# Mutating a nanobody against an Emticicia carrier domain

The target is a carrier domain-containing protein from Emticicia, possibly one domain of a longer chain.

Target sequence: MEGNTAKMYTCFEEMGIPSNSLKDSAHLTRDLGLDSLDVTDLVLRLESMYNTSIPDTDWNKFQTIKDIKTYLNQTMLVPA

Starting nanobody: QVQLVESGGGLVQAGDSLTLSCAASGRTFSIPAMGWFRQHPGKEREFVASILWRSGRTYYADSVKGRFTISRDDVKNMVYLQMNSLKPEDTAVYYCAAVTASDTGGGWIFERYWGQGTQVTVSS

Predicted structure:
Amino acid sequence: MEGNTAKMYTCFEEMGIPSNSLKDSAHLTRDLGLDSLDVTDLVLRLESMYNTSIPDTDWNKFQTIKDIKTYLNQTMLVPA
Amino acid sequence: QVQLVESGGGLVQAGDSLTLSCAASGRTFSIPAMGWFRQHPGKEREFVASILWRSGRTYYADSVKGRFTISRDDVKNMVYLQMNSLKPEDTAVYYCAAVTASDTGGGWIFERYWGQGTQVTVSS
């Protein structure tokens, strides 16, 4: 599960956002065109798929794809 | 800005059904999502179910899929959790949650609000 960002890509695919647009530097608002409702949908999907609660302070950290990947890799790691 | 009040918890037997309710008041027109979380004794709060307010799209934890249903009543600003086929492992304090979102023109600010919680106890 470590480094497992596959669920994140699944979330974006289900939202209709092509995976080739999901470069690490892509900004959720400026580059992907997501509004606050889209980001809310994304975070609810992540909470469901990773079976977790994401605090609002962490929601506000999600600016780019890299931010989300870093968060998931650091927060959703399962020790061996 | 938003107040959440849960009701409907109690003591039930395994296999029973129970409906939790959450009444939202205050600035409810700016709530894109609501949901339910639960906390087992000595554990972290865990996700149960969520609903996007406008679209009605729902999400569930794997442990409750097929047994629990989240729904809403737009007229009463209520969110419900229908819990069927309850098991002793569902015993927890259940919290209603809401998130608000404010667009800043180039970003957003999210705030999450919690109810006080309602105890659900499922005896075998």

The site is largely helical, running from target S36 to S48, through a loop, and on to D56, W59 and N60. All structures and binding effects here are predicted by computation, not measured in a laboratory.

Numbering is sequential along each chain, with no antibody scheme. Mutations are always in the nanobody, and each mutant is compared with the reference, the best design so far.

## Mutant 1

If the reference acquires I51L, R54L and F110S, which way does predicted binding move?

Sharply downward, and no reliable pose emerges. CDR2 residues I51 and R54 only graze the target, but F110 in CDR3 packs against target S36, V39, W59 and N60. Losing that ring is the likeliest cause.

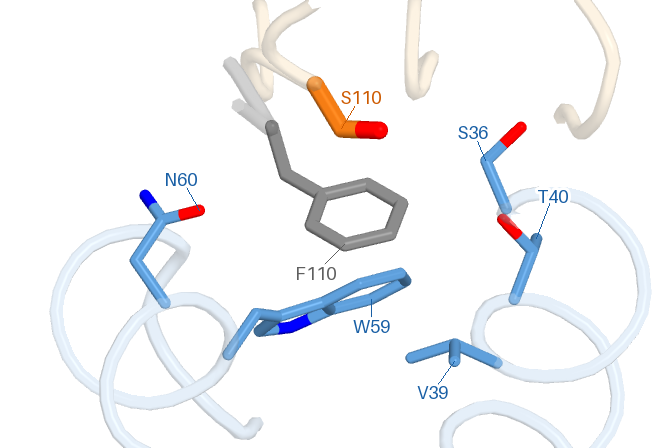
F110S, overlaid on the reference pose near target V39, W59 and N60, with the old side chain gray, the new one orange and target residues blue. Here and below, any dashes link polar atoms that lie close in one sampled model; a bond that most other predictions lack is treated as absent in the text.

## Mutant 2

Is the G106S, F110L, R112P mutant predicted to bind more tightly?

No, far more weakly, with no dependable placement. G106 has no steady contact, but CDR3 loses both the F110 ring and R112's salt bridge to target E47. Proline also lacks the backbone NH that may hydrogen-bond to target D56.

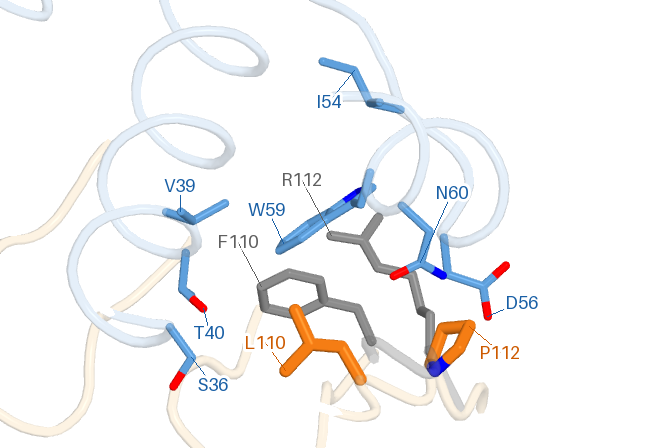
F110L and R112P, overlaid on the reference pose near target V39, D56 and W59.

## Mutant 3

What do A101L, D103T and W108S do to predicted binding?

They impair it severely, leaving the pose uncertain. Of these CDR3 residues, only W108 packs firmly, against target S36. Serine may leave a gap there, or leucine may crowd the space at 101.

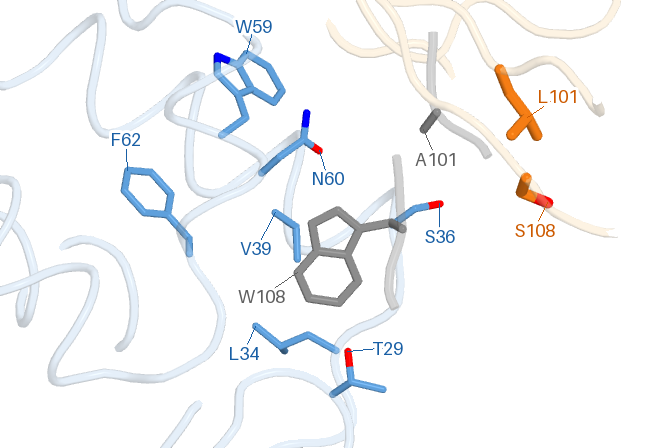
W108S and A101L, overlaid on the reference pose near target L34, S36 and V39.

## Mutant 4

Suppose the reference gains R57M, Y59E and R112L. Where does predicted binding go?

Far down, without a credible pose. R57M removes a positive charge near target R45, but Y59E gives up a CDR2 ring that hydrogen-bonds to target D41 and R45. Leucine at 112 also cannot pair with target E47.

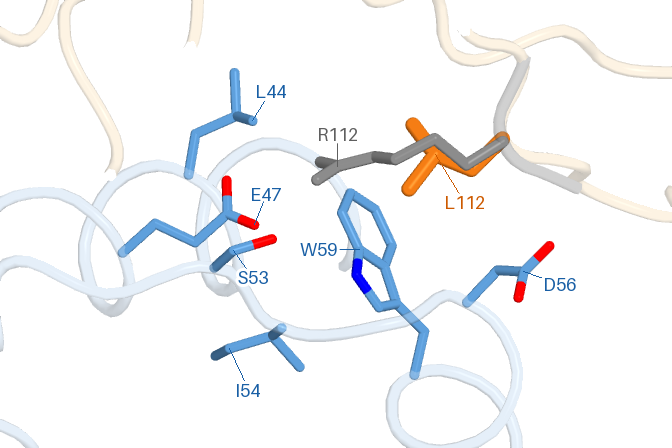
R112L, overlaid on the reference pose near target E47, D56 and W59.

## Mutant 5

Do L52G, Y59V and D103G tighten predicted binding?

No, it is much weaker, and the arrangement is unresolved. D103 has no steady contact, whereas L52 and Y59 both cover target L44. Shrinking them together probably exposes that hydrophobic side chain.

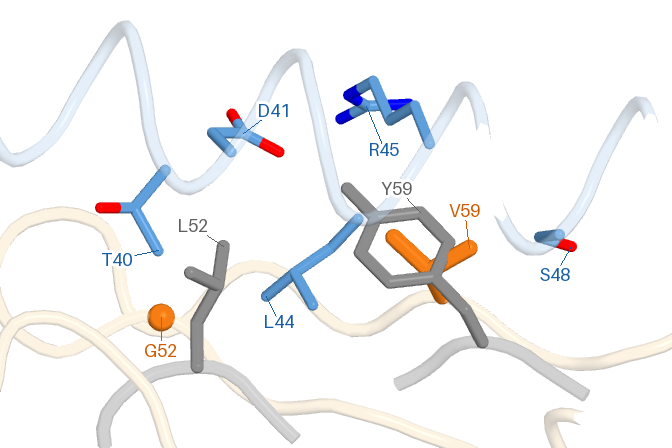
Y59V and L52G near target D41, L44 and R45.

## Mutant 6

How does L52I alone affect predicted binding?

It impairs it. Isoleucine still packs against target D41 and L44, so the contacts do not explain the loss. Branching nearer the backbone may fit less well.

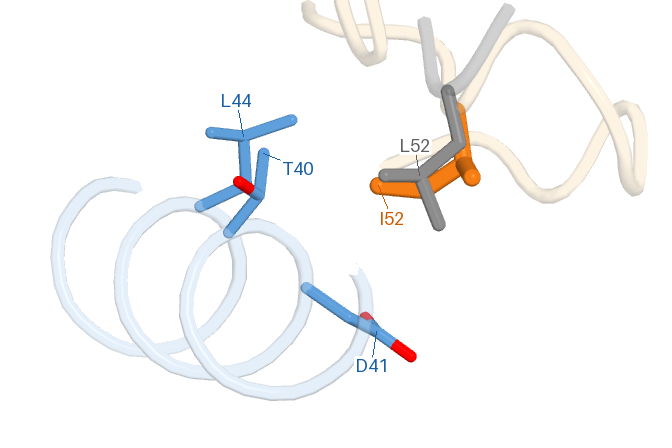
L52I near target T40, D41 and L44.

## Mutant 7

With F110Y, E111K and R112Q, which way does predicted binding move?

Upward, and this mutant becomes the reference. Y110 keeps phenylalanine's contacts, and K111 only brushes target D56, though with a more suitable charge. Q112 trades the salt bridge for hydrogen bonds to the backbone of target I54 and D56. Nanobody R54 also gains a salt bridge to target D38. No single mutation can take the credit.

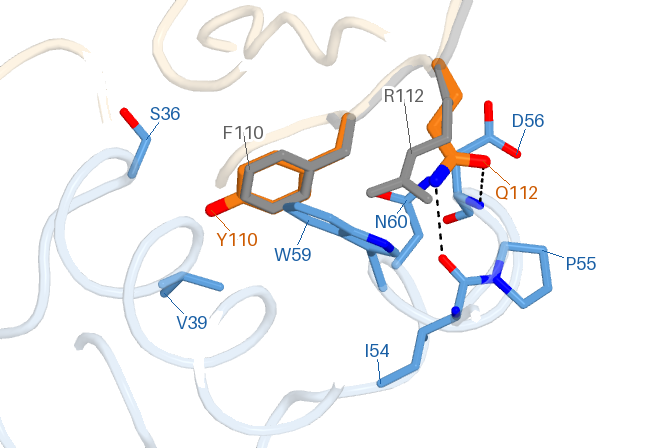
F110Y and R112Q near target I54, D56, W59 and N60.

## Mutant 8

Is the S50D, R54H, Y59W mutant expected to bind more tightly?

No, more weakly. D50 in CDR2 puts a negative charge near target E47, and H54 loses the salt bridge to target D38. W59 still packs against target L44 and R45 but lacks tyrosine's hydrogen bonds. Each could contribute.

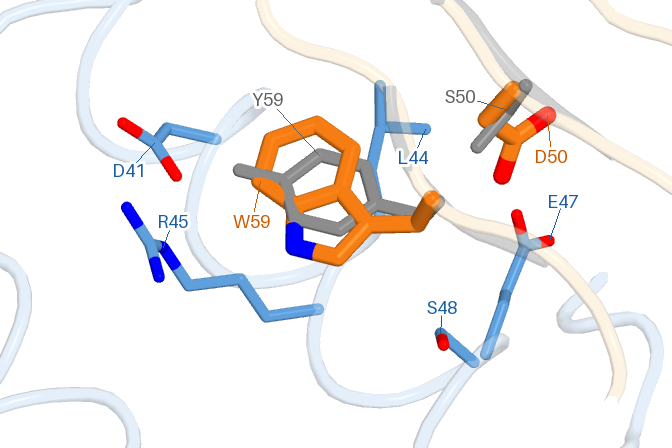
Y59W and S50D near target D41, L44, R45 and E47.

## Mutant 9

What is the predicted effect of R57A, Y59W and K111S?

A severe impairment, with no trustworthy pose. Tyrosine's hydroxyl goes again, along with R57's packing on target R45 and the charge near target D56. Mutant 8 holds a pose with Y59W, so the other mutations probably matter too.

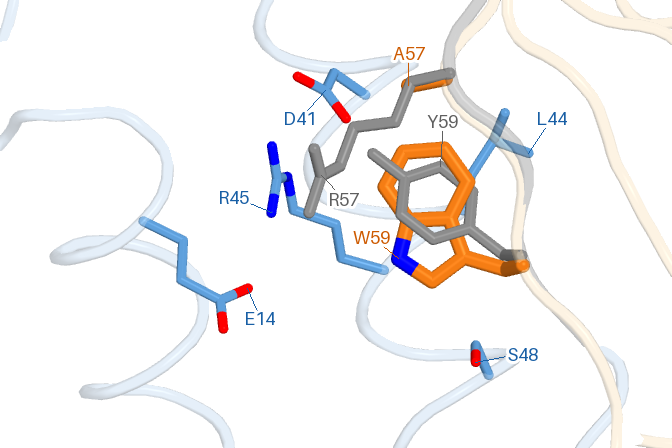
Y59W and R57A, overlaid on the reference pose near target D41, L44 and R45.

## Mutant 10

If the reference takes on P32L, R57Y and Y59D, where does predicted binding head?

Steeply down, and placement becomes unreliable. P32 in CDR1 rests on target L37 and T40, and R57 on target R45. Y59D is a likely culprit, since short, charged aspartate is poorly suited to covering target L44.

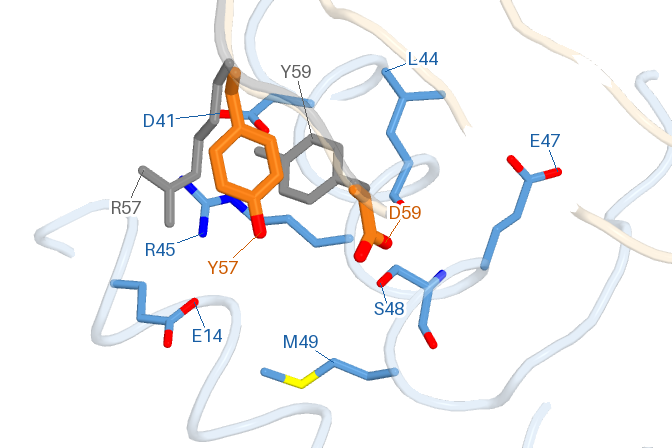
Y59D and R57Y, overlaid on the reference pose near target D41, L44 and R45.

## Mutant 11

Do W53S, G107E and Q112K give tighter predicted binding?

Yes, and all three carry into the new reference. K112 restores the salt bridge to target E47 and hydrogen-bonds to target S53 and the I54 backbone. Nanobody S53 and E107 make only glancing contact, so lysine is the plausible, though unisolated, contributor. Framework F47 gains packing on target N51 and T52, while nanobody R54 loses its salt bridge.

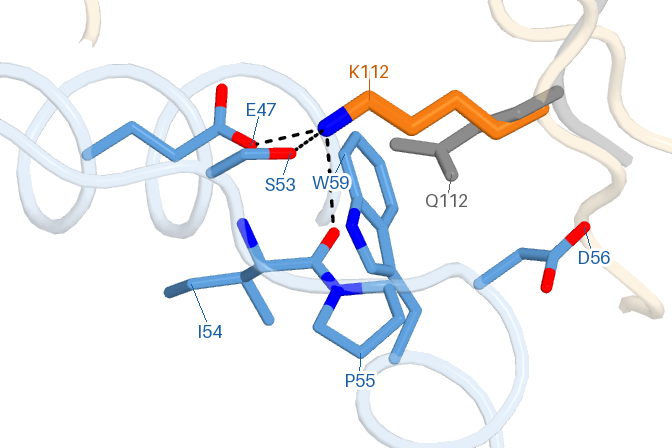
Q112K near target E47, S53, I54 and D56.

## Mutant 12

What do S50M, Y59N and E107T mean for predicted binding?

They impair it greatly. N59 retains only packing on target R45, losing the hydrogen bonds and the contact with target L44. M50 still touches L44, but nanobody A33 no longer does, suggesting crowding. T107 has no steady contact.

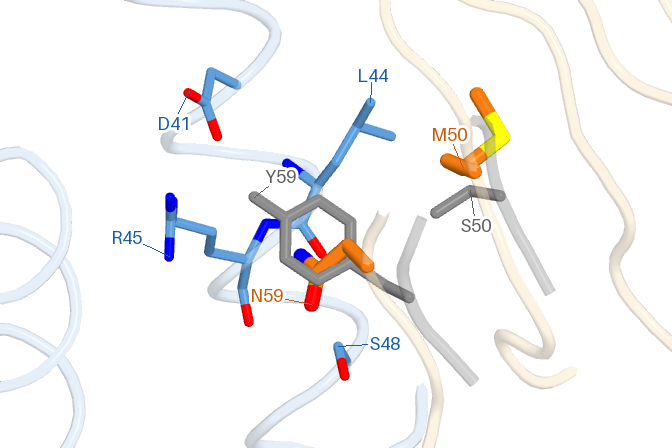
Y59N and S50M near target D41, L44 and R45.

## Mutant 13

With only S50Y added, which way does predicted binding move?

Far downward. Tyrosine meets target L44 as serine does, but nanobody A33 loses L44, and nanobody F47 loses target E47 and T52. The ring apparently wedges its neighbours away.

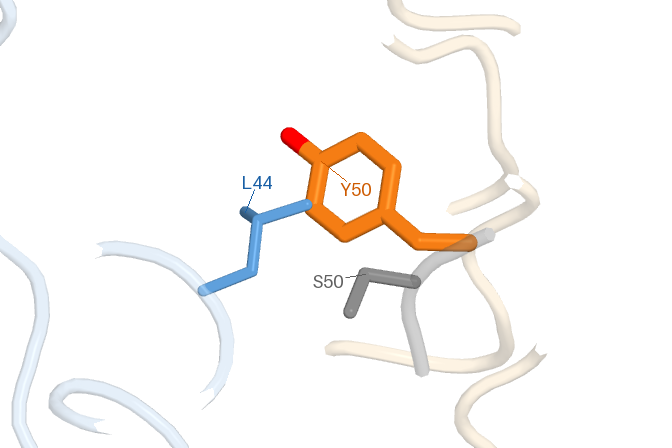
S50Y beside target L44.

## Mutant 14

Is the P32E, Y110F, K112Q mutant predicted to bind more tightly?

No, about equally, so the reference stays. E32 adds hydrogen bonds to target S36 and the L37 backbone. F110 keeps most of tyrosine's packing, while Q112 gives up the salt bridge to target E47. Gains and losses may cancel.

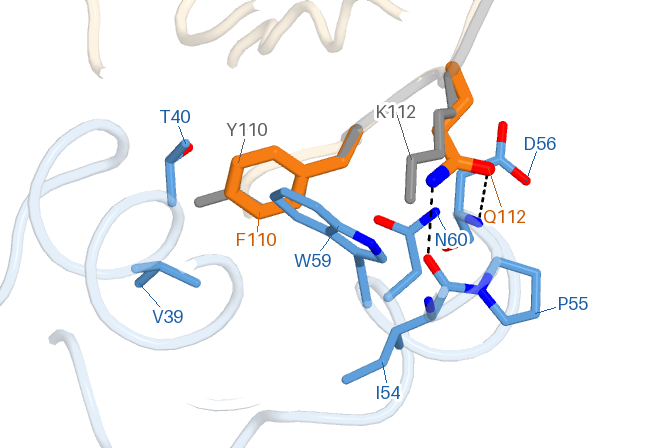
Y110F and K112Q near target V39, D56 and W59.

## Mutant 15

How do S50F, S53F and Y110D affect predicted binding?

They impair it badly, and no convincing pose appears. F50 repeats the bulk of mutant 13, and F53 enlarges a residue that only skims target L37. D110 puts a charge where a ring meets target V39 and W59, probably a poor match.

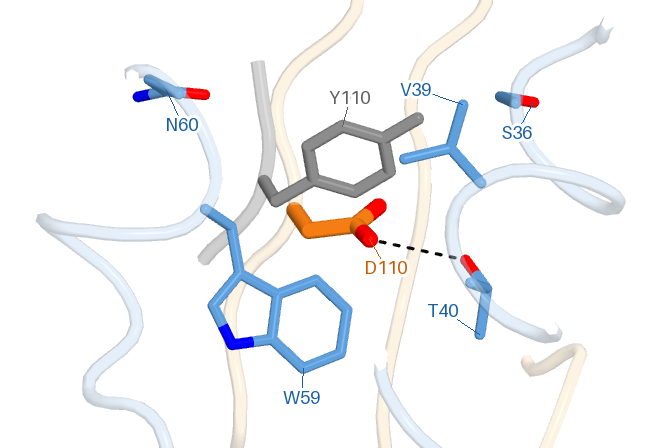
Y110D near target V39, W59 and N60.

## Mutant 16

If the reference acquires L52T, V99D and Y110F, where does predicted binding go?

Far down, with the pose in doubt. Phenylalanine at 110 appears tolerable, so suspicion falls on the others. T52 offers less hydrophobic surface to target L44, and D99 in CDR3 puts a charge where valine packs on target W59.

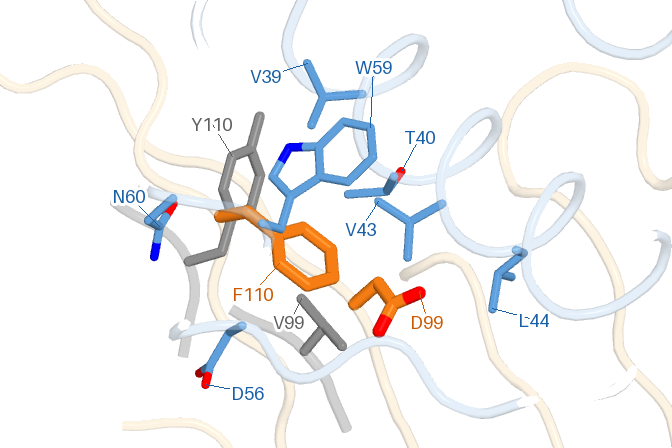
Y110F and V99D near target V39, L44 and W59.

## Mutant 17

Does P32N alone tighten predicted binding?

Yes, and it joins the reference. Proline only packs on target T40. Asparagine keeps that contact, reaches target L37, and hydrogen-bonds to target T40 and to both the side chain and backbone of S36. Its amide seems well matched to these hydroxyl-bearing residues.

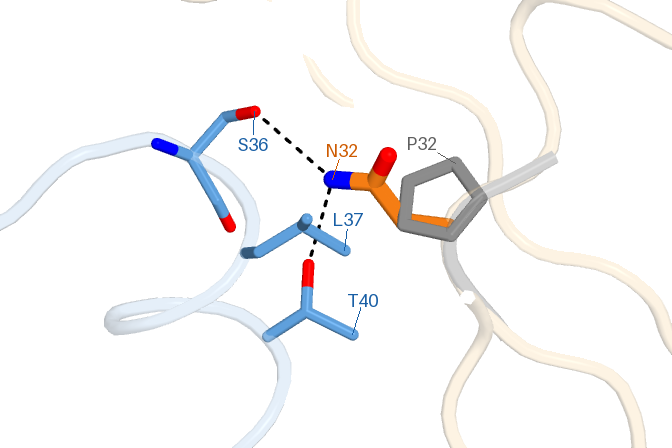
P32N near target S36, L37 and T40.

## Mutant 18

What do R57K, Y110L and K112E do to predicted binding?

They impair it heavily. K57 remains a positive charge near target R45. L110 still packs on target W59 but no longer on S36, V39 or N60. E112 loses the salt bridge to target E47 and probably repels target D56.

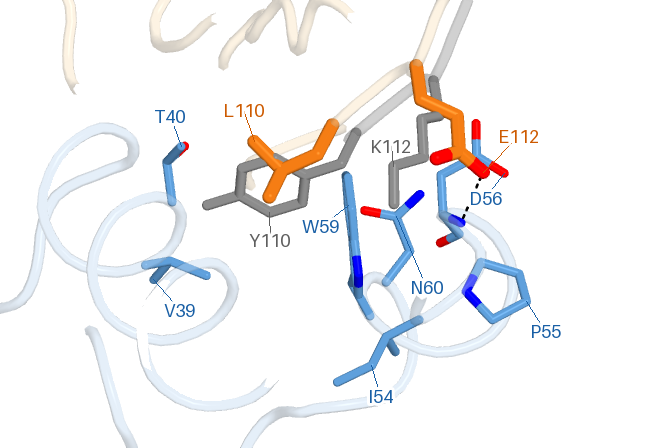
K112E and Y110L near target V39, D56 and W59.

## Mutant 19

Given L52V, K111Y and K112Y, which way does predicted binding move?

Sharply downward. The shorter V52 keeps target D41 but loses T40 and L44, and Y111 merely grazes target D56. Y112 packs on target D56 and W59 but forfeits lysine's salt bridge and side-chain hydrogen bonds. Both losses plausibly count.

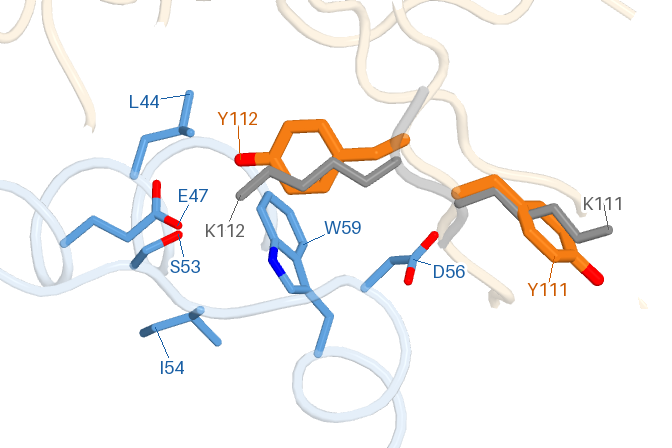
K112Y and K111Y near target E47, D56 and W59.

## What this target wants

The best design is mutant 17, predicted to bind far better than the start and with a confidently modelled interface. It carries P32N, W53S, G107E, F110Y, E111K and R112K.

Final sequence: QVQLVESGGGLVQAGDSLTLSCAASGRTFSINAMGWFRQHPGKEREFVASILSRSGRTYYADSVKGRFTISRDDVKNMVYLQMNSLKPEDTAVYYCAAVTASDTGGEWIYKKYWGQGTQVTVSS

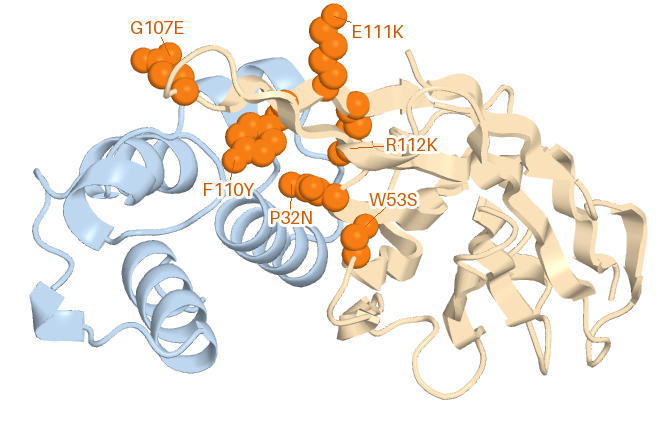
The final complex, with the target pale blue, the nanobody pale orange and side chains that differ from the start as orange spheres.

Around target L44, the predictions favor a small serine at nanobody position 50, leucine at 52, and tyrosine at 59, which also hydrogen-bonds to target D41 and R45. At nanobody position 32, they favor asparagine, bonding to target S36 and T40.

In CDR3, they favor tyrosine or phenylalanine at 110 against target V39 and W59, with V99 and W108 retained. Position 112 suits a long hydrogen-bond donor, such as lysine or glutamine, facing the target's loop and acidic E47 and D56. These CDR3 preferences, like the one at 59, rest on combined mutations and are less certain.

The predictions argue against bulk at nanobody position 50, even close substitutes for leucine at 52, replacing tyrosine at 59, losing the ring at 110, and acidic residues at 50, 99 or 112.